Student: How does a small helical binder hold on to a site that mixes oily side chains, exposed backbone and charged residues? The target is the bacterial UPF0235 protein GSUB_11735.

Target: MNSALTETQEGVIVAVYVQPRASRDEVVGMHGDALRVRLTAPPVEGAANRRCREFLAKLFGVPKSDVALVSGDKSRHKRLLIRGVDAAAAFERLK

Starting minibinder: SSEEALLAFMEFLVEHGVERGLSKEEQIATFREVFSPEVAEQLIEAVRRKYERFLRRYRARRAR

Folding the sequences together gives this model.
Amino acid sequence: MNSALTETQEGVIVAVYVQPRASRDEVVGMHGDALRVRLTAPPVEGAANRRCREFLAKLFGVPKSDVALVSGDKSRHKRLLIRGVDAAAAFERLK
Amino acid sequence: SSEEALLAFMEFLVEHGVERGLSKEEQIATFREVFSPEVAEQLIEAVRRKYERFLRRYRARRAR
């Protein structure tokens, strides 16, 4: 079971650790229990949050409107809700 | 164990992609785009073997 993903009734919450000012948006590994993500956004709070939502929307193949910042507005440690993902069924089959 | 966690995450994404109708090739291309090259190449081969298993289960559910 991947601890970066938390199952909810609406979808999945993804824990990420964000490093801004990267040359490209990419998942580079784990940071503790979170996905370590590099983003091209400057180190300005609104920019990193906006880029993070865009990147996760691409990663999960959902519209940006289905990605919401749940916590970490001013922190590198962010949690985002991804709607439209059946986490329970996926977790069950991965076992 | 970090590798195991990333593999589990990629396997989750493969199953989600199958449920949304993505081909194997589309998913691999996305993984190469969004994971660093080093991480992507290490993990894609393991996921390729599991793609067919996920697709079979998805089709079985739709067939009822």

Tutor: It has to cover nonpolar surface while giving buried polar groups a partner. Here the binder's first helix lies across target Leu5, Leu59, Phe60 and Val85, while the end of its second helix and the following loop meet the strand carrying target Val27. All structures and binding effects we discuss are model predictions, not experimental measurements.

Student: What happens with F12G, R32N and E33M together?

Tutor: This mutant is far less likely to bind, by the model, and has no reliable placement. Binder Phe12 originally nestles among target Leu5, Phe60, Val85 and their neighbors, Glu33 forms a salt bridge with target Lys58, and Arg32 grazes target Arg24. Lost packing and charge pairing could both matter, but the substitutions cannot be separated.

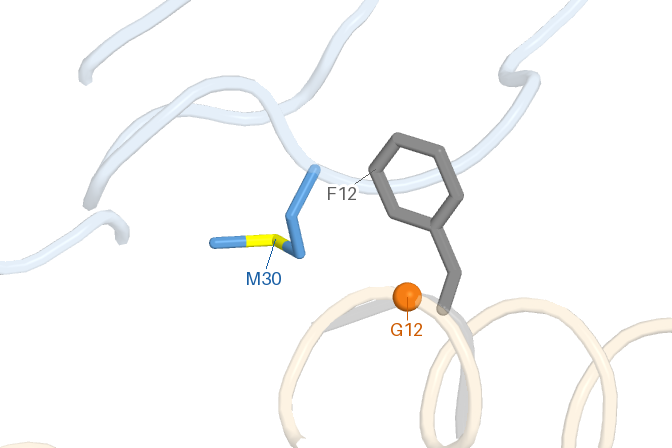
F12G near target Met30, with the old binder overlaid on the new pose, the old side chain gray, the new orange and target residues blue. Here and below, any dashes link polar atoms that lie close in one sampled model; the description keeps to bonds found in a majority of the models.

Student: And L6W, in the first helix?

Tutor: Predicted binding is about the same, so the starting design stays. Binder Leu6 rests on target Gly29 and Met30, and tryptophan also reaches target Val27 and Leu35. However, binder Ser2 and Ala5 lose target Met30, and binder Phe9 loses target Leu59, which may cancel the gain.

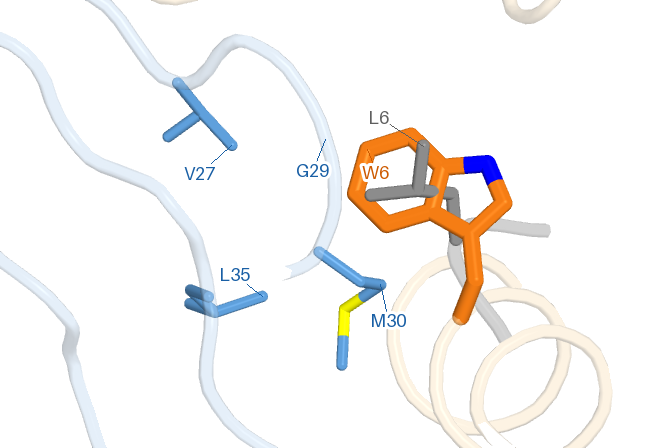
L6W with target Val27, Gly29, Met30 and Leu35.

Student: What about R20Y, farther along that helix?

Tutor: It is expected to hurt badly. Binder Arg20 donates a hydrogen bond to the backbone of target Gly61, whereas the tyrosine mutant cannot be placed with confidence. A stiff, neutral ring may be a poor replacement for a flexible, positive side chain here.

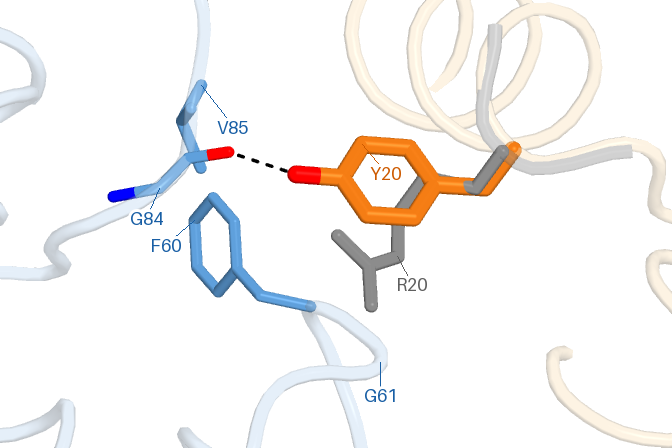
R20Y with target Phe60, Gly61, Gly84 and Val85.

Student: How does R61K, in the third helix, fare?

Tutor: It is computed to be roughly neutral and is not kept. Either side chain leaves a positive charge near target Arg93, so any repulsion presumably persists. Binder Phe12 also loses contact with target Leu94.

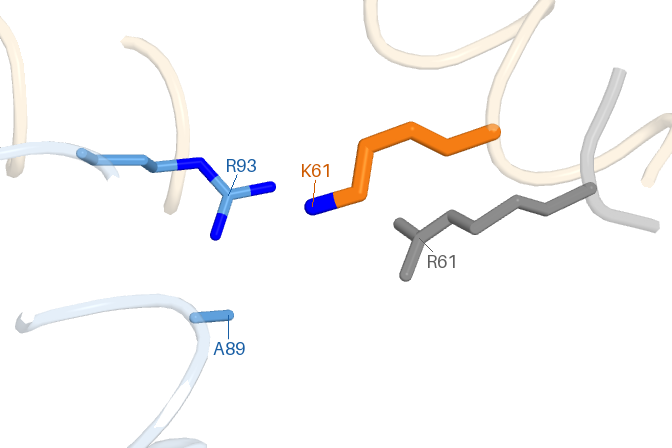
R61K with target Ala89 and Arg93.

Student: What does V34L do at the end of the second helix?

Tutor: It is predicted to boost binding, making this the best design so far. Like valine, leucine makes a backbone hydrogen bond with target Val27 and lies against target Phe55, Lys58 and Leu59. Binder Phe35 now reaches target Leu59 too, so local packing may be snugger, although binder Arg20 loses its hydrogen bond to target Gly61.

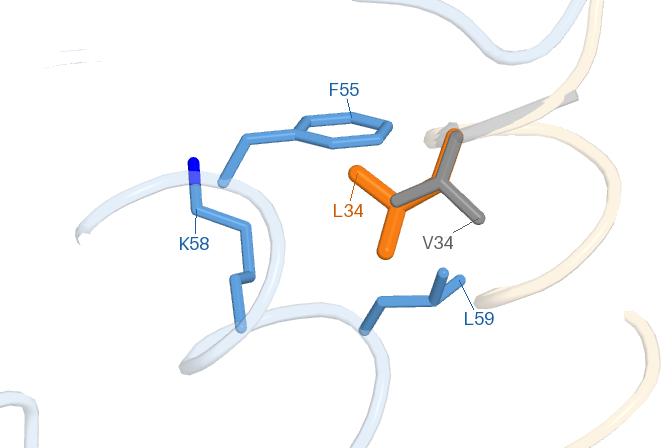
V34L with target Phe55, Lys58 and Leu59.

Student: With Leu34 carried forward, what about F35S in the adjoining loop?

Tutor: That is computed to be strongly unfavorable. Binder Phe35 covers target Val27 and Leu59, and with serine no dependable complex emerges. A small hydroxyl side chain probably cannot replace the ring on these nonpolar residues.

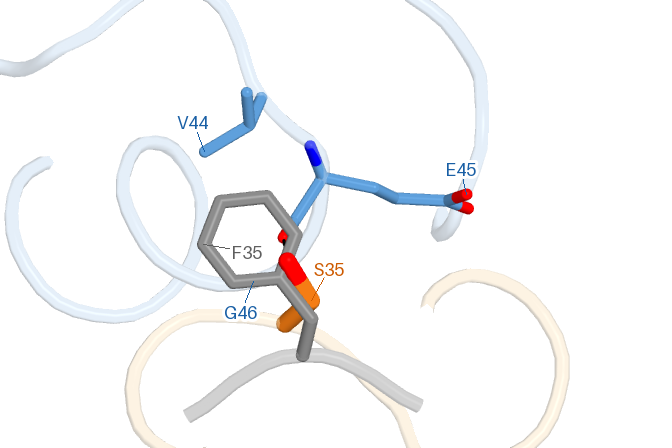
F35S near target Val44, Glu45 and Gly46, with the old binder overlaid on the new pose.

Student: And R20D?

Tutor: Predicted binding diminishes sharply, and the binder's placement becomes uncertain. In the best design so far, Arg20 simply leans on target Gly61. Aspartate shortens the reach and reverses the charge, and either could be responsible.

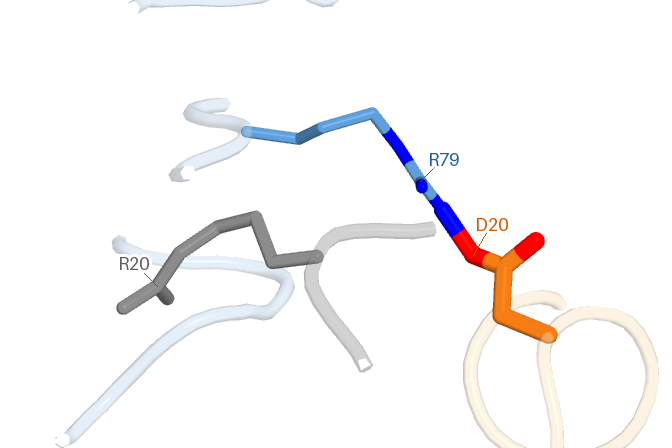
R20D near target Arg79, with the old binder overlaid on the new pose.

Student: What follows from F9D, in the first helix?

Tutor: By the model, the mutant is much less likely to bind. Binder Phe9 sits among target Leu5, Leu35, Leu59 and Phe60, while aspartate yields no convincing arrangement. Burying a carboxylate there would probably cost it its water without supplying a partner.

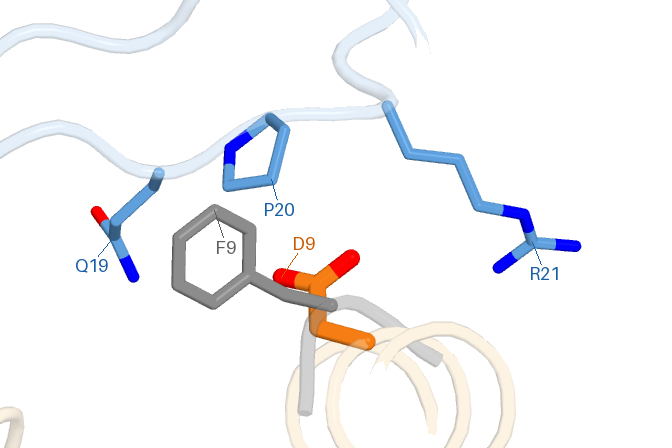
F9D near target Gln19, Pro20 and Arg21, with the old binder overlaid on the new pose.

Student: And F9Y at the same position?

Tutor: This is also expected to hurt greatly, again leaving no trustworthy placement. Tyrosine keeps the ring and adds only a hydroxyl, so being aromatic is not enough. Together with aspartate, it suggests that this pocket tolerates polar groups poorly, and it may also lack spare room.

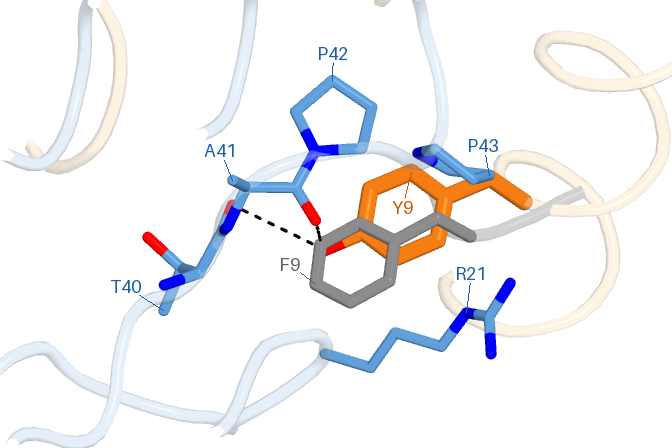
F9Y near target Arg21, Thr40, Ala41, Pro42 and Pro43, with the old binder overlaid on the new pose.

Student: How about R20S?

Tutor: It is computed to be very unfavorable. Serine loses arginine's contact with target Gly61 and finds no lasting replacement, although binder Glu15 gains contact with target Ala90. Tyrosine, aspartate and serine all remove a long, positive side chain, which may be what counts, but the modest contact does not explain such large losses.

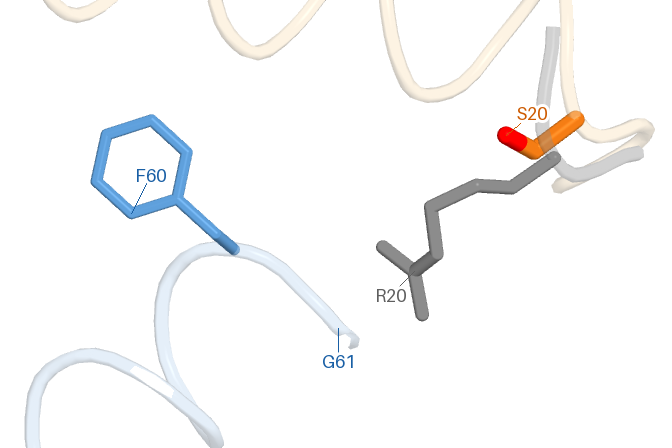
R20S with target Phe60 and Gly61.

Student: What does E15W do in the first helix?

Tutor: It is expected to help, and this mutant becomes the best design so far. Binder Glu15 touches target Arg93 and forms a salt bridge with it. Tryptophan gives up the bridge but lies against both Arg93 and target Ala90. In this setting, the added coverage may outweigh a charge pair for which water competes.

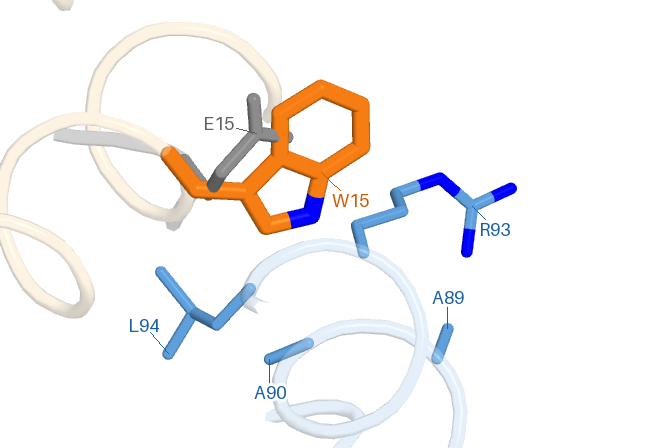
E15W with target Ala89, Ala90, Arg93 and Leu94.

Student: Keeping Trp15, what about H16V, F35V and S36F together?

Tutor: They are predicted to diminish binding severely. Binder Val16 still touches target Phe60 and Val85, but lacks histidine's hydrogen bond to the Phe60 backbone. Binder Val35 only brushes target Val27 and loses target Leu59. Binder Phe36 retains serine's strand contacts and adds target Glu26. Other contacts shift too, so the lost bond and thinner loop packing are only plausible causes.

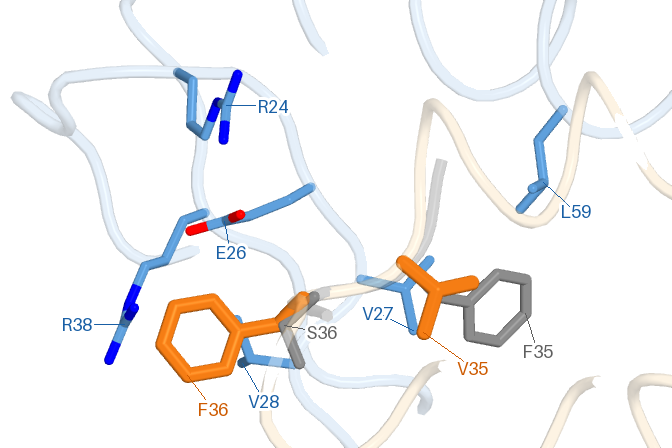
S36F and F35V with target Arg24, Glu26, Val27, Val28, Arg38 and Leu59.

Student: And R57K, in the third helix?

Tutor: The model sees little difference, so arginine stays. Binder Arg57 hydrogen bonds to the backbone of target Arg93, a residue that lysine scarcely reaches. That bond seems to contribute little.

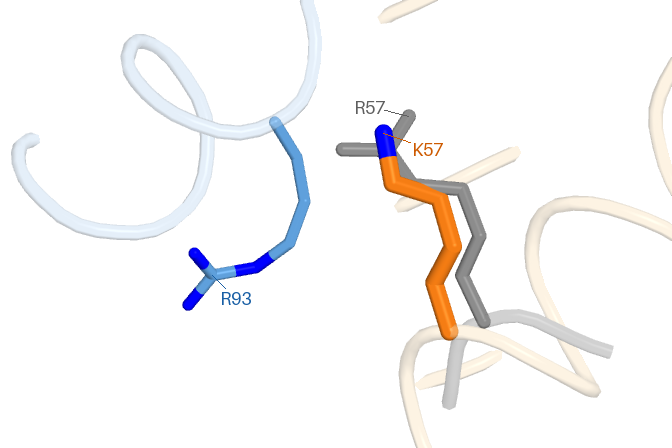
R57K with target Arg93.

Student: What about F54D in that same helix?

Tutor: It is expected to hurt. Binder Phe54 rests against target Leu94, while aspartate makes no consistent contact, and binder Trp15 loses target Ala90. The ring may both cover nonpolar surface and help position the neighboring helix.

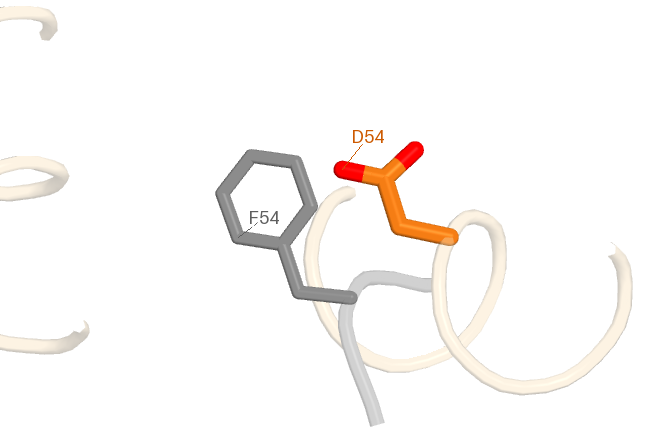
F54D, with the old binder overlaid on the new pose and no target residue near enough to draw.

Student: How do A5L, E11W and L34N fare together?

Tutor: The combination is computed to be favorable and becomes the best design so far. Binder Leu5 keeps alanine's contact with target Met30 and adds target Asp33. Binder Trp11 only skims target Leu94, which Glu11 touches more fully. Binder Asn34 retains the backbone bond to target Val27 and the contacts with target Phe55 and Leu59, and now hydrogen bonds to target Lys58. Binder Arg61 also no longer sits close to the like charge of target Arg93. No single substitution can take the credit.

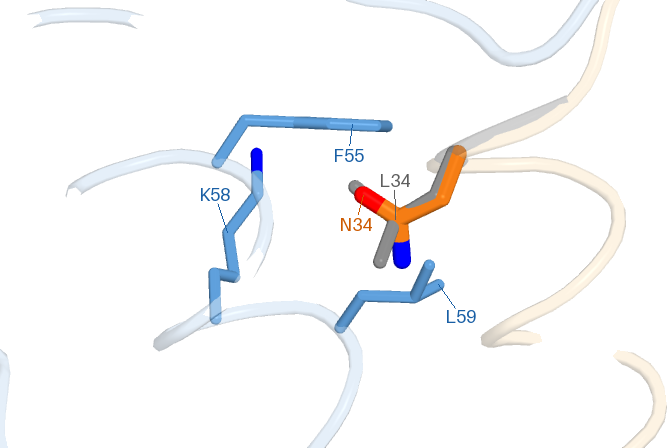
L34N with target Phe55, Lys58 and Leu59.

Student: From there, what if L5A restores the binder's alanine?

Tutor: Binding is predicted to stay about level, and leucine is retained. Alanine still touches target Met30 but loses target Asp33, suggesting that the extra reach matters little by itself.

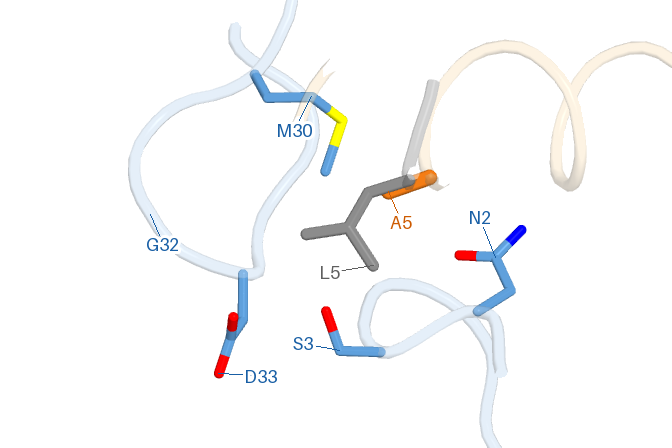
L5A with target Asn2, Ser3, Met30, Gly32 and Asp33.

Student: And W15R?

Tutor: This mutant is about as likely to bind, by the model, so tryptophan stays. In the best design so far, Trp15 rests on target Ala89 rather than Ala90 and Arg93, and arginine does the same. Tryptophan's earlier advantage may therefore depend on its surroundings.

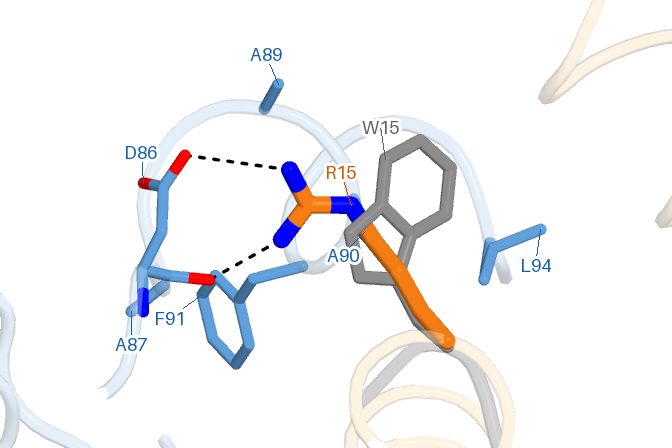
W15R with target Asp86, Ala87, Ala89, Ala90, Phe91 and Leu94.

Student: What about L13I, W15E and H16R together?

Tutor: They are expected neither to help nor to hurt appreciably, and are not carried forward. Binder Ile13 keeps leucine's contacts with target Leu59 and Phe60. Binder Glu15 gains a hydrogen bond to the backbone of target Ala89 but approaches negatively charged target Asp86. Binder Arg16 still touches target Phe60 and Val85, while its hydrogen bond moves from the backbone of Phe60 to that of Asp86. Gains and losses may offset each other.

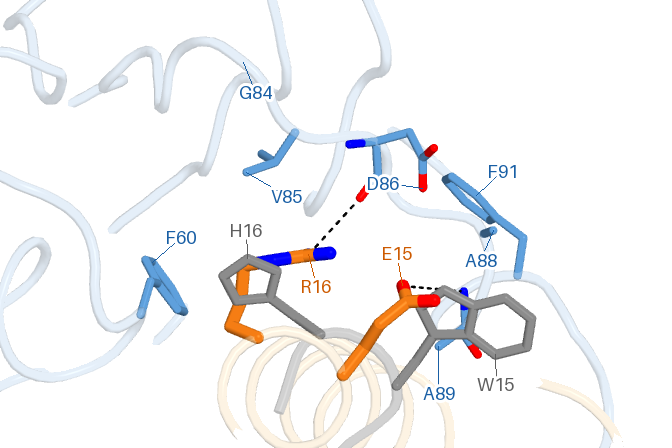
H16R and W15E with target Phe60, Val85, Asp86, Ala89 and their neighbors.

Student: And N34L, putting leucine back?

Tutor: Computed binding hardly changes, so asparagine stays. Leucine preserves the backbone bond to target Val27 and trades the hydrogen bond to target Lys58 for packing against it. Binder Glu33 loses its salt bridge to that lysine, and binder Arg62 comes near target Arg93. Asparagine alone therefore does not appear to explain the gain it arrived with.

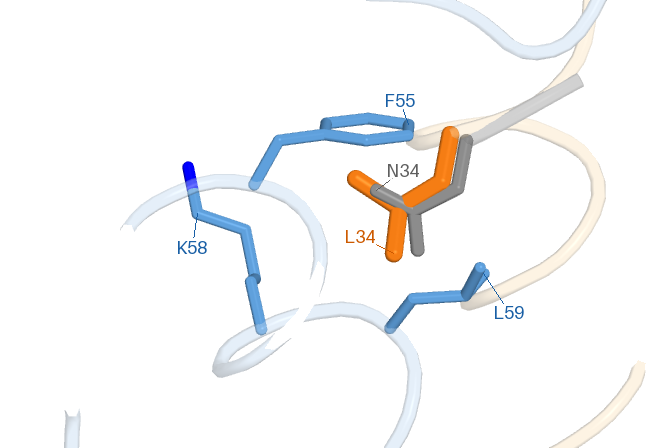
N34L with target Phe55, Lys58 and Leu59.

Student: Which design comes out best overall?

Tutor: The one carrying A5L, E11W, E15W and V34N relative to the start. It is far more likely to bind, by the model, and its interface is predicted with confidence. Undoing A5L or L34N singly changes little, and E11W is never tested alone, so the source of their joint gain remains open.

Final design: SSEELLLAFMWFLVWHGVERGLSKEEQIATFRENFSPEVAEQLIEAVRRKYERFLRRYRARRAR

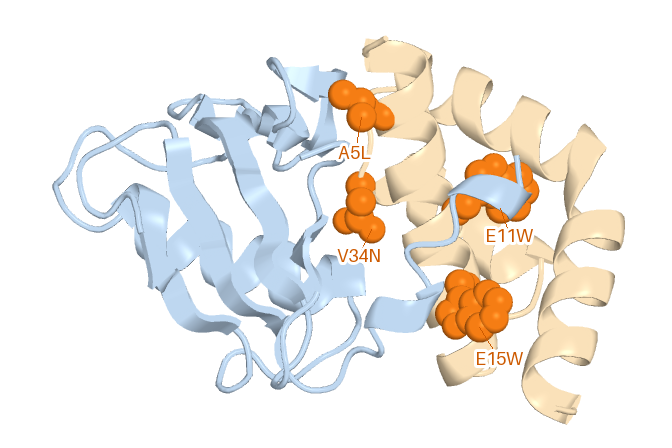
The final complex, with the target pale blue, the binder pale orange and side chains that differ from the start as orange spheres.

Student: So what does this target want from a binder?

Tutor: The predictions favor a nonpolar center, with binder Phe9, Phe12 and Leu13 covering the patch around target Leu5, Leu59 and Phe60. Single substitutions support keeping Phe9, along with binder Phe35 against target Val27 and binder Phe54 against target Leu94. The case for Phe12 rests on its contacts and a combined mutant.

Around that center, they favor arginine at binder position 20, beside target Gly61, and retain backbone hydrogen bonds from binder positions 34 and 36 to target Val27. Position 34 accepts leucine or asparagine, and position 16 seems suited to a side chain that both packs and donates a hydrogen bond. Position 15 is more permissive, taking tryptophan or arginine in the final setting.

The predictions argue against polar replacements for binder Phe9, Phe35 or Phe54, including even an added hydroxyl at position 9, and against exchanging binder Arg20 for tyrosine, aspartate or serine.